Target, the common gamma subunit of archaeal pyruvate/ketoisovalerate oxidoreductases (possibly a single domain): MEEIRLHGRGGQGVVFYSELIARAALYEGNFARSFPWFGIARRGAPVTAFVVIGEEDKITRSMVYNPKYVVVLDPQLHKVMPEVTRGIREEGIYIQNSTKTPDELLEELELDVKLSIIATIDATEIAMKYMGVPIPNIVMLGALARVTNLITFDSAVKAVKARFPKDAWEDYLKCLKAGYENITVEVLEDGE

Starting binder, a 63-residue minibinder: MEKQYPFDFKLKDGKVYIANANGKKKDNYIDFDELLEEIKKEYKGLEEDEFYELAYDELEELQ

The two are predicted to dock like this:
Amino acid sequence: MEEIRLHGRGGQGVVFYSELIARAALYEGNFARSFPWFGIARRGAPVTAFVVIGEEDKITRSMVYNPKYVVVLDPQLHKVMPEVTRGIREEGIYIQNSTKTPDELLEELELDVKLSIIATIDATEIAMKYMGVPIPNIVMLGALARVTNLITFDSAVKAVKARFPKDAWEDYLKCLKAGYENITVEVLEDGE
Amino acid sequence: MEKQYPFDFKLKDGKVYIANANGKKKDNYIDFDELLEEIKKEYKGLEEDEFYELAYDELEELQ
């Protein structure tokens, strides 16, 4: 069973991102459970969502959230909400939309465990380039497919095509591919 | 207030279904894309995140 915690701000598509992850996991033959933001639709406010992926009978037994995976869609949120790292598993994986390198970002995080992977991508700039809006979620979906085994790129493509009309696919798939290809990954395995 | 936010997703015949994971009704899955389309028809001008939050709130009320 894989537990993912997602962080961002209102307007960055955190809830939509959680749904796209769930769809992609379904296309892989898994089951998914989500815990979307609790009814607060405020622009700029912190938003949290959870996704659990796994086999159907194992998902229904999960009552505890100690995520292996944390994804942050906002480039500055960790500075005002240090809780984005709270409860991340030892040897956890942290992915953030950021202009910083993984090493630079690591110095800014408050951690009481060692990460196995930290990864960054300037998803906002990529979204501006291909879609004309600074909404990072599609780019970050491609990044997730690169960095983890939670979803494949092909299942992420299917999820995007299921949610957008055909005349929008080209731009959104360019964002997805850019996230997959341009994410900067630092492997910290063996306690680096 | 007792909101139930955990939602289970499954794929059946190429369609995505959703249910409240803590709901009292067994096998109370509904067509998620149809739910989203109904919200889209009723509430215009919503941002995408607000749209999803409203859809999840309605699903929780149906369970």
């Amino acid at each position: 069973m894989e537990e993912i915690r997602l962080h961002g701000r209102g307007g960055q598509g955190v809830v939509f991102y959680s749904e796209l992850i769930a769809r992609a996991a379904l296309y892989e033959g898994n089951f998914a459970r989500s815990f979307p933001w609790f009814g607060i639709a405020r622009r700029g406010a912190p938003v949290t969502a959870f996704v659990v992926i796994g086999e159907e009978d194992k998902i229904t037994r999960s009552m505890v959230y100690n995520p292996k995976y944390v994804v942050v869609l906002d480039p500055q949120l960790h500075k005002v909400m240090p809780e984005v790292t709270r409860g991340i598993r030892e040897e956890g994986i942290y992915i953030q939309n950021s202009t910083k390198t993984p090493d630079e970002l690591l110095e800014e995080l408050e951690l009481d465990v060692k990460l196995s992977i930290i990864a960054t991508i300037d998803a906002t700039e990529i979204a501006m380039k291909y879609m004309g809006v600074p909404i990072p979620n599609i780019v970050m979906l491609g990044a997730l497919a690169r960095v983890t085994n939670l979803i494949t790129f092909d299942s992420a493509v299917k999820a995007v095509k299921a949610r957008f009309p055909k005349d929008a696919w080209e731009d959104y798939l360019k964002c997805l591919k850019a996230g997959y290809e341009n994410i900067t990954v630092e492997v910290l395995e063996d306690g680096e | 207030m007792e909101k139930q936010y955990p939602f289970d997703f499954k794929l059946k015949d190429g369609k995505v279904y959703i249910a409240n994971a803590n709901g009292k009704k067994k096998d109370n899955y509904i067509d998620f894309d149809e739910l989203l389309e109904e919200i889209k028809k009723e509430y215009k001008g919503l941002e995408e995140d607000e749209f999803y939050e409203l859809a999840y709130d309605e699903l929780e009320e149906l369970q």

The site on the target comprised an exposed strand from Phe31 to Phe38, a helical face from Val14 to Tyr27, and the nearby Arg163 and Phe164. The binder's first strand paired with the target strand, while its second strand and two helices met the helical face. All structures and effects on binding described here were computed, and are plausible estimates rather than measurements.

Trial 1 introduced p.Val16Ala + p.Glu48His + p.Glu53Asp into the starting binder. Val16 had packed against target Arg23 and Leu26, and Glu48 against target Phe16, while Glu53 had no stable contact. The variant ranked far lower and could not be placed reliably. Lost hydrophobic bulk at position 16 or lost charge at 48 may have contributed.

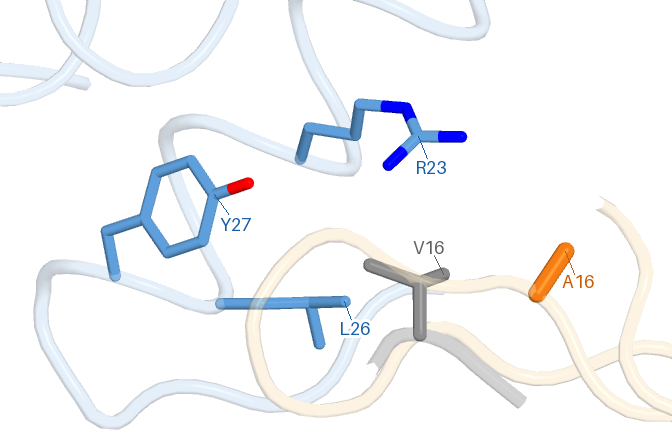
Binder p.Val16Ala overlaid on the earlier pose near target Arg23, Leu26 and Tyr27, with the old side chain gray, the new one orange and target residues blue. Each close-up shows one of several predicted models, with close polar atoms joined by dashes; the text counts only contacts that most of the models share.

Trial 2 combined p.Val16Ala + p.Phe32Leu + p.Leu36Ile. Besides Val16, this altered Phe32, which had rested on target Glu19, and Leu36, which had only grazed target Arg23 and Arg163. The combination was predicted to be severely damaging, and its binding mode was uncertain. The recurring alanine was a suspect, although it was never tested alone.

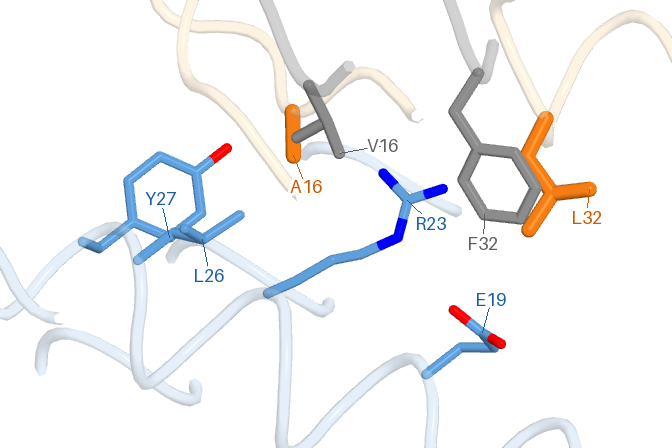
Binder p.Val16Ala + p.Phe32Leu with target Glu19, Arg23, Leu26 and Tyr27.

In trial 3, p.Tyr5Asn + p.Asp33Tyr replaced a ring that lay against target Phe38 and a carboxylate that formed a salt bridge with target Arg23. The design scored far below the start, with no dependable pose. Asparagine offers little nonpolar surface and tyrosine no negative charge, so either substitution could have been responsible.

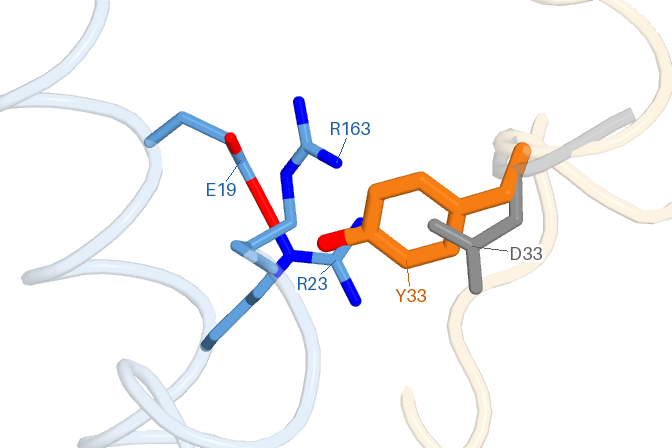
Binder p.Asp33Tyr overlaid on the earlier pose near target Glu19, Arg23 and Arg163.

Trial 4 tested p.Tyr52Val alone. In the binder's second helix, Tyr52 had packed on target Val15, Phe16 and Glu19 and hydrogen-bonded to target Glu19 and Arg163. The variant ranked higher and became the best design so far. Val52 retained the packing on Val15 and Phe16 without the hydrogen bonds, while binder Asp49 gained contact with target Phe16 and binder Glu53 with target Val15. The smaller side chain probably let the helix settle against this hydrophobic patch.

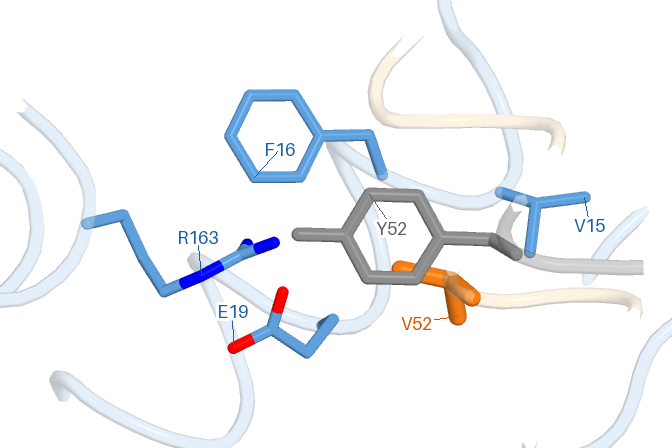
Binder p.Tyr52Val with target Val15, Phe16, Glu19 and Arg163.

Trial 5 made the single substitution p.Glu48Met. In the best design so far, Glu48 packed on target Phe16 and Phe164 and formed a salt bridge with target Arg163. The variant was markedly inferior by the score. Met48 kept only the Phe16 contact. Binder Asp33 paired with Arg163 instead, and binder Lys40 was no longer close to that like charge, but neither change apparently made up for the missing carboxylate at 48.

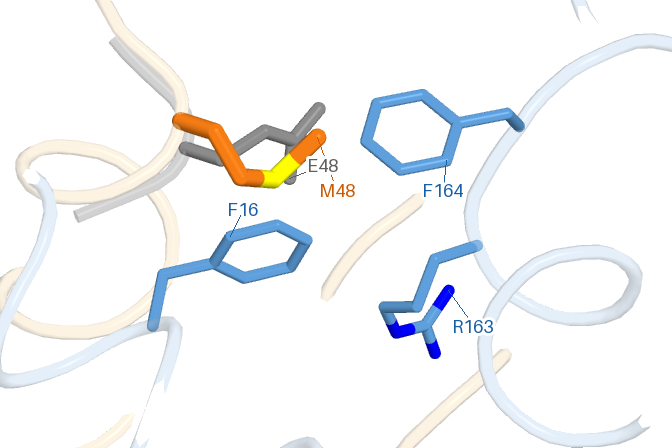
Binder p.Glu48Met with target Phe16, Arg163 and Phe164.

Trial 6 applied p.Lys10Glu + p.Glu48Ala + p.Tyr56Ile. Lys10 had lain against target Phe31, Glu48 had paired with target Arg163, and Tyr56 had covered target Val15 and Pro36. The design ranked much lower and yielded no trustworthy complex. Removal of the salt bridge was a plausible cause, though the charge reversal and the lost ring could also have mattered.

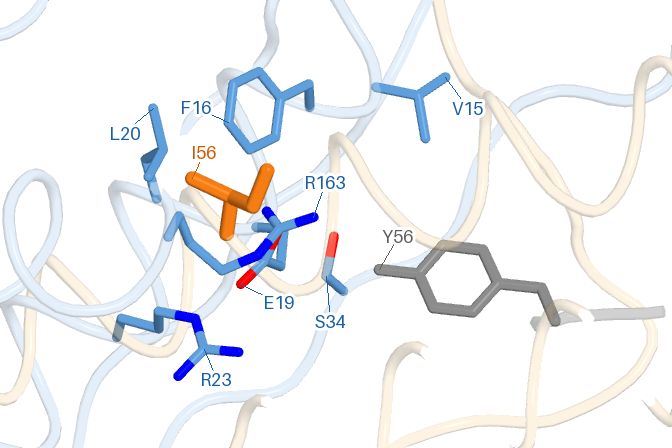
Binder p.Tyr56Ile overlaid on the earlier pose near target Val15, Phe16, Glu19 and Ser34.

In trial 7, p.Phe7Val + p.Phe32Leu exchanged aromatic residues for smaller aliphatic ones. Phe7 had shared a backbone hydrogen bond with target Ser34 and packed on target Pro36, and Phe32 had contacted target Glu19. The pair was predicted to be advantageous and was carried forward. Val7 kept the backbone bond but not the Pro36 contact, and Leu32 still met Glu19. Binder Phe9 also reached Glu19, and binder Asp49 bonded to the backbone of target Val14, although binder Tyr56 left target Val15. Reduced bulk may have eased the fit, and the result suggested that Leu32 alone did not explain trial 2.

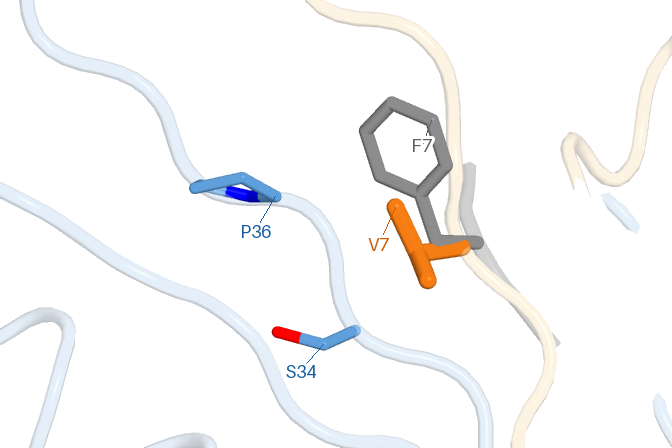
Binder p.Phe7Val with target Ser34 and Pro36.

Trial 8 introduced p.Tyr5Lys + p.Glu48Tyr + p.Val52Arg. Tyr5 now only brushed target Ser34 and Pro36, Glu48 contacted target Phe16 and Arg163, and Val52 packed on target Val15, Phe16 and Glu19. The variant scored far below the best design so far, and its position was unresolved. Removing an acid and adding a base near Arg163 probably made that region electrostatically less favorable.

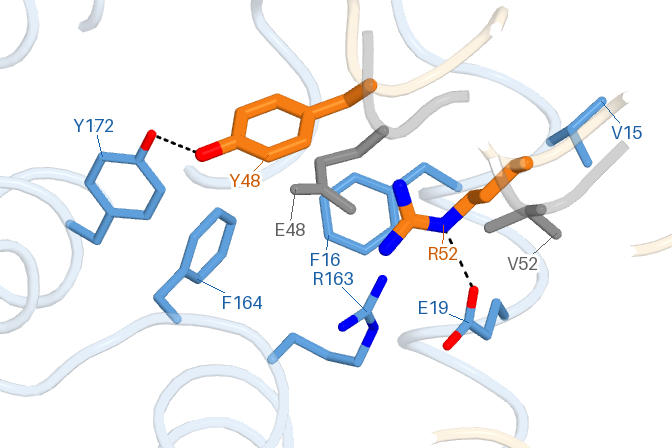
Binder p.Val52Arg + p.Glu48Tyr with target Val15, Phe16, Glu19, Arg163 and Phe164.

Trial 9 comprised p.Glu2Gln + p.Lys10Arg + p.Leu11Val. Glu2 had touched target Gly39, Lys10 target Phe31, and Leu11 target Leu26 and Tyr27. The set was predicted to be strongly damaging. Gln2 bonded to the Gly39 backbone, and Arg10 kept Phe31 while adding a salt bridge to target Glu56. However, the shorter Val11 no longer reached Tyr27, and binder Asp49 lost its bond to target Val14. These losses may have outweighed the gains, but the contacts did not clearly explain so large a drop.

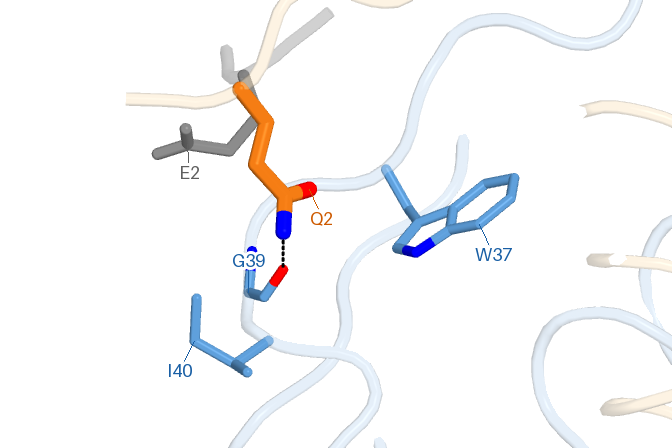
Binder p.Glu2Gln with target Trp37, Gly39 and Ile40.

In trial 10, the substitutions were p.Pro6Gly + p.Val7Leu + p.Glu53Ile. Pro6 had packed on target Phe35, Val7 had bonded to the backbone of target Ser34, and Glu53 had lain against target Val15 and Phe38. The variant was superior by the score and became the best design so far. Gly6 made little contact, Leu7 kept the backbone bond and restored packing on target Pro36, and Ile53 met the same nonpolar partners as the glutamate. Backbone hydrogen bonds appeared between binder Tyr5 and target Pro36 and between binder Met1 and target Ile40, while Asp49 lost target Val14 and Val52 lost target Val15. Removing proline may have let the strand pairing extend, and isoleucine likely suited its greasy surroundings, but the effects were not separable.

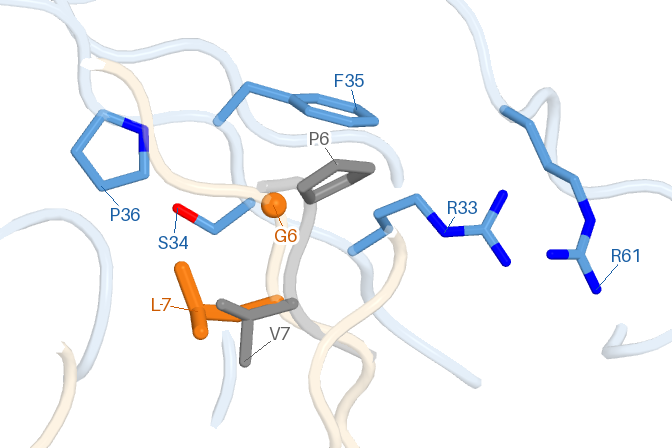
Binder p.Val7Leu + p.Pro6Gly with target Arg33, Ser34, Phe35 and Pro36.

Trial 11 examined p.Val16Lys alone, at a second-strand position that now packed on target Arg23, Leu26 and Tyr27. The design ranked far lower, and no reliable binding mode emerged. Lysine presumably fitted poorly on this largely nonpolar patch and brought a like charge toward Arg23.

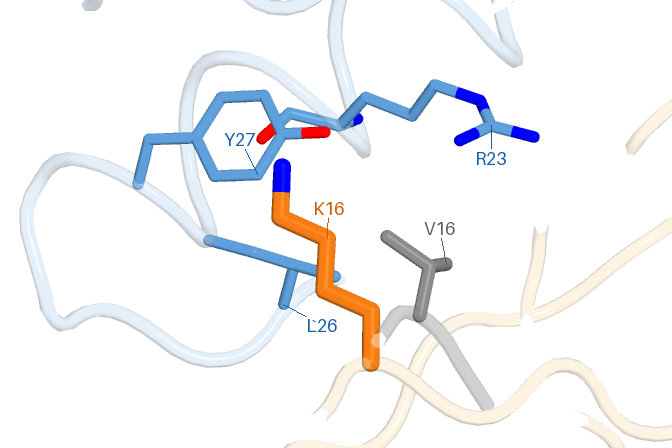
Binder p.Val16Lys overlaid on the earlier pose near target Arg23, Leu26 and Tyr27.

Trial 12 combined p.Met1Tyr + p.Gln4Leu + p.Val16His. Met1 had bonded to the backbone of target Ile40, Gln4 had packed on target Trp37, and Val16 on the patch around target Leu26. The result was greatly inferior by the score, and the model could not dock it with confidence. Together with the alanine and lysine variants, this suggested that position 16 needed valine's compact, branched nonpolar shape, although the other substitutions may have contributed.

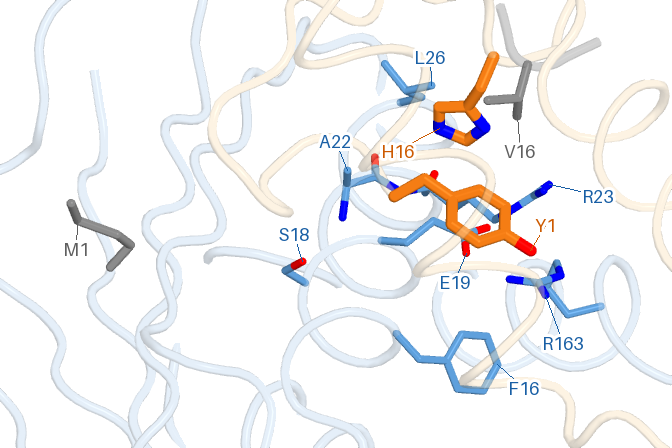
Binder p.Val16His + p.Met1Tyr overlaid on the earlier pose near target Glu19, Ala22, Arg23 and Leu26.

Trial 13 tested p.Tyr5Arg + p.Lys10Leu in the first strand. Tyr5 had bonded to the backbone of target Pro36 and packed on it and on target Phe38, while Lys10 had rested on target Phe31. The pair was predicted to be highly damaging. The binder shifted, leaving both new side chains with only marginal contacts. Backbone bonds to target Pro36, Phe38 and Ile40 disappeared, as did the packing of binder Ile53 on Phe38. The tyrosine ring may have helped hold this end of the strand in place.

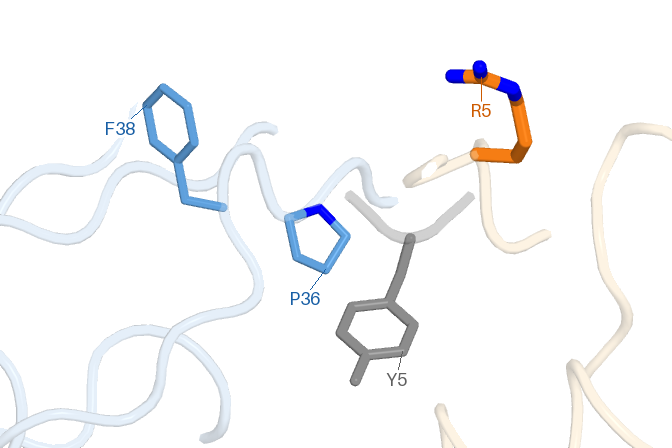
Binder p.Tyr5Arg with target Pro36 and Phe38.

In trial 14, p.Leu7Val + p.Leu32Val + p.Val52Lys altered residues that had contacted target Ser34 and Pro36, target Glu19, and target Phe16, respectively. The variant scored far below the best design so far and had no credible pose. Since Val7 had been accommodated earlier, suspicion fell on the charged Lys52 beside Phe16, or on Val32, a shorter residue less suited to a helix.

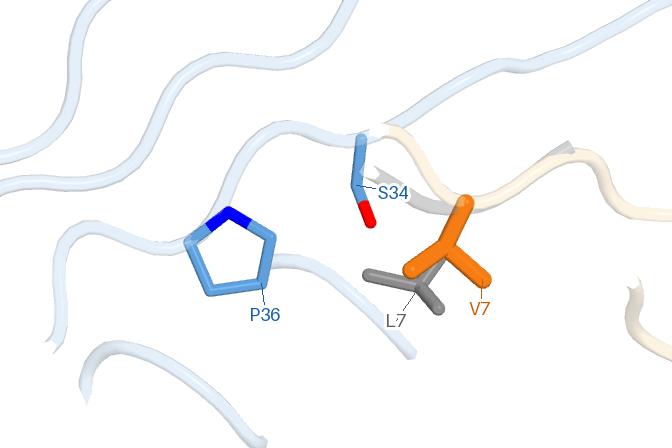
Binder p.Leu7Val with target Ser34 and Pro36.

Trial 15 applied p.Lys10Phe + p.Ile53Glu. Lys10 had packed on target Phe31, and Ile53 on target Val15 and Phe38. The design ranked much lower. Phe10 kept its partner, but Glu53 had no lasting contact, and the binder moved, losing backbone bonds to target Pro36, Phe38 and Ile40. Ile53 may have supported the extended pairing, but earlier leading designs had carried Glu53, so Phe10 could also have been responsible.

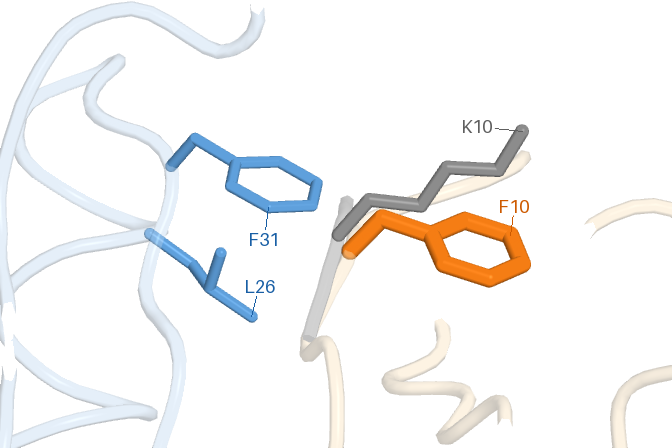
Binder p.Lys10Phe with target Leu26 and Phe31.

Trial 16 introduced p.Glu2Asp + p.Glu48Trp. Glu2 had packed on and hydrogen-bonded to target Trp37, and Glu48 had contacted target Phe16, Phe164 and Arg163. These substitutions were predicted to be very damaging. Asp2 stayed on Trp37 and bonded to the target Gly39 backbone. Trp48 packed on target Val15, Phe16 and Glu19 and bonded to the Val15 backbone, but the Arg163 salt bridge was gone, as was the bond from binder Met1 to target Ile40. As with methionine, nonpolar contact apparently could not replace the charge at 48.

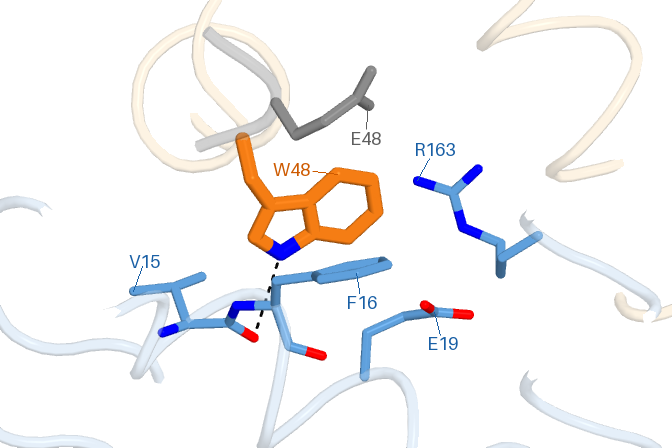
Binder p.Glu48Trp with target Val15, Phe16, Glu19 and Arg163, the old binder overlaid on the new pose.

Trial 17 paired p.Gln4Val + p.Leu7Tyr. Gln4 had packed on target Trp37, and Leu7 had contacted target Ser34 and Pro36. The pair was predicted to be tolerated, ranking about level, and was not adopted. Tyr7 preserved both contacts, whereas Val4 only grazed target Arg33. Binder Val52 regained target Val15, but the backbone bonds to target Pro36, Phe38 and Ile40 were lost. The extended pairing was therefore apparently dispensable here, and its loss alone was unlikely to explain trials 13 and 15.

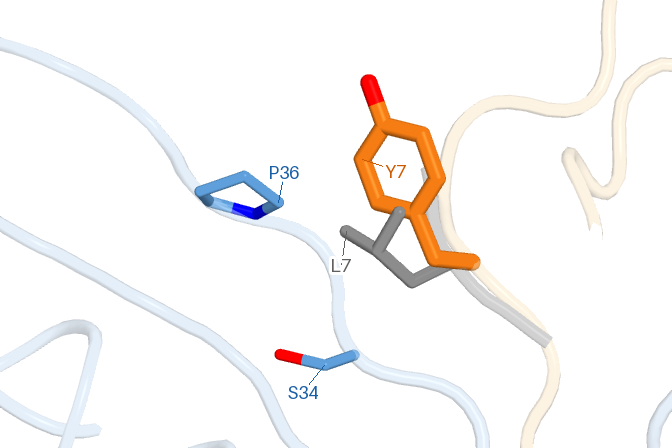
Binder p.Leu7Tyr with target Ser34 and Pro36.

The best design overall came from trial 10 and carried p.Pro6Gly + p.Phe7Leu + p.Phe32Leu + p.Tyr52Val + p.Glu53Ile. It ranked far higher than the start, and its interface was predicted with confidence.

Final binder: MEKQYGLDFKLKDGKVYIANANGKKKDNYIDLDELLEEIKKEYKGLEEDEFVILAYDELEELQ

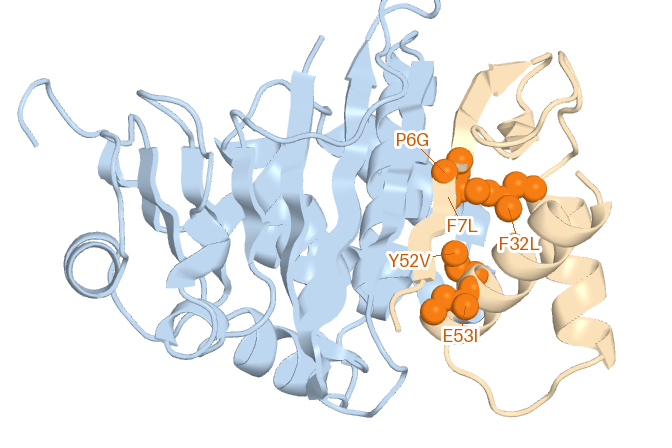
The final complex, with the target pale blue, the binder pale orange and side chains that differ from the start shown as orange spheres.

Overall, the predictions favored a binder strand paired with the target backbone at Ala32 and Ser34, with binder Tyr5 against target Pro36 and Phe38 and some latitude in the side chain at position 7. They favored nonpolar binder Phe9, Leu11 and Val16 around target Leu26 and Tyr27, and compact Val52 and Ile53, alongside Tyr56, over target Val15, Phe16, Pro36 and Phe38. Acidic binder residues matched the target's arginines: Glu48 with Arg163 and, less directly tested, Asp33 with Arg23 and Asp8 with Arg33.

The clearest changes to avoid, each tested alone, were removing the charge at binder position 48, placing lysine at 16 and keeping the bulky tyrosine at 52. Evidence from combined substitutions also weighed against basic residues at 52, shortening Leu11, and replacing Tyr5 or Lys10.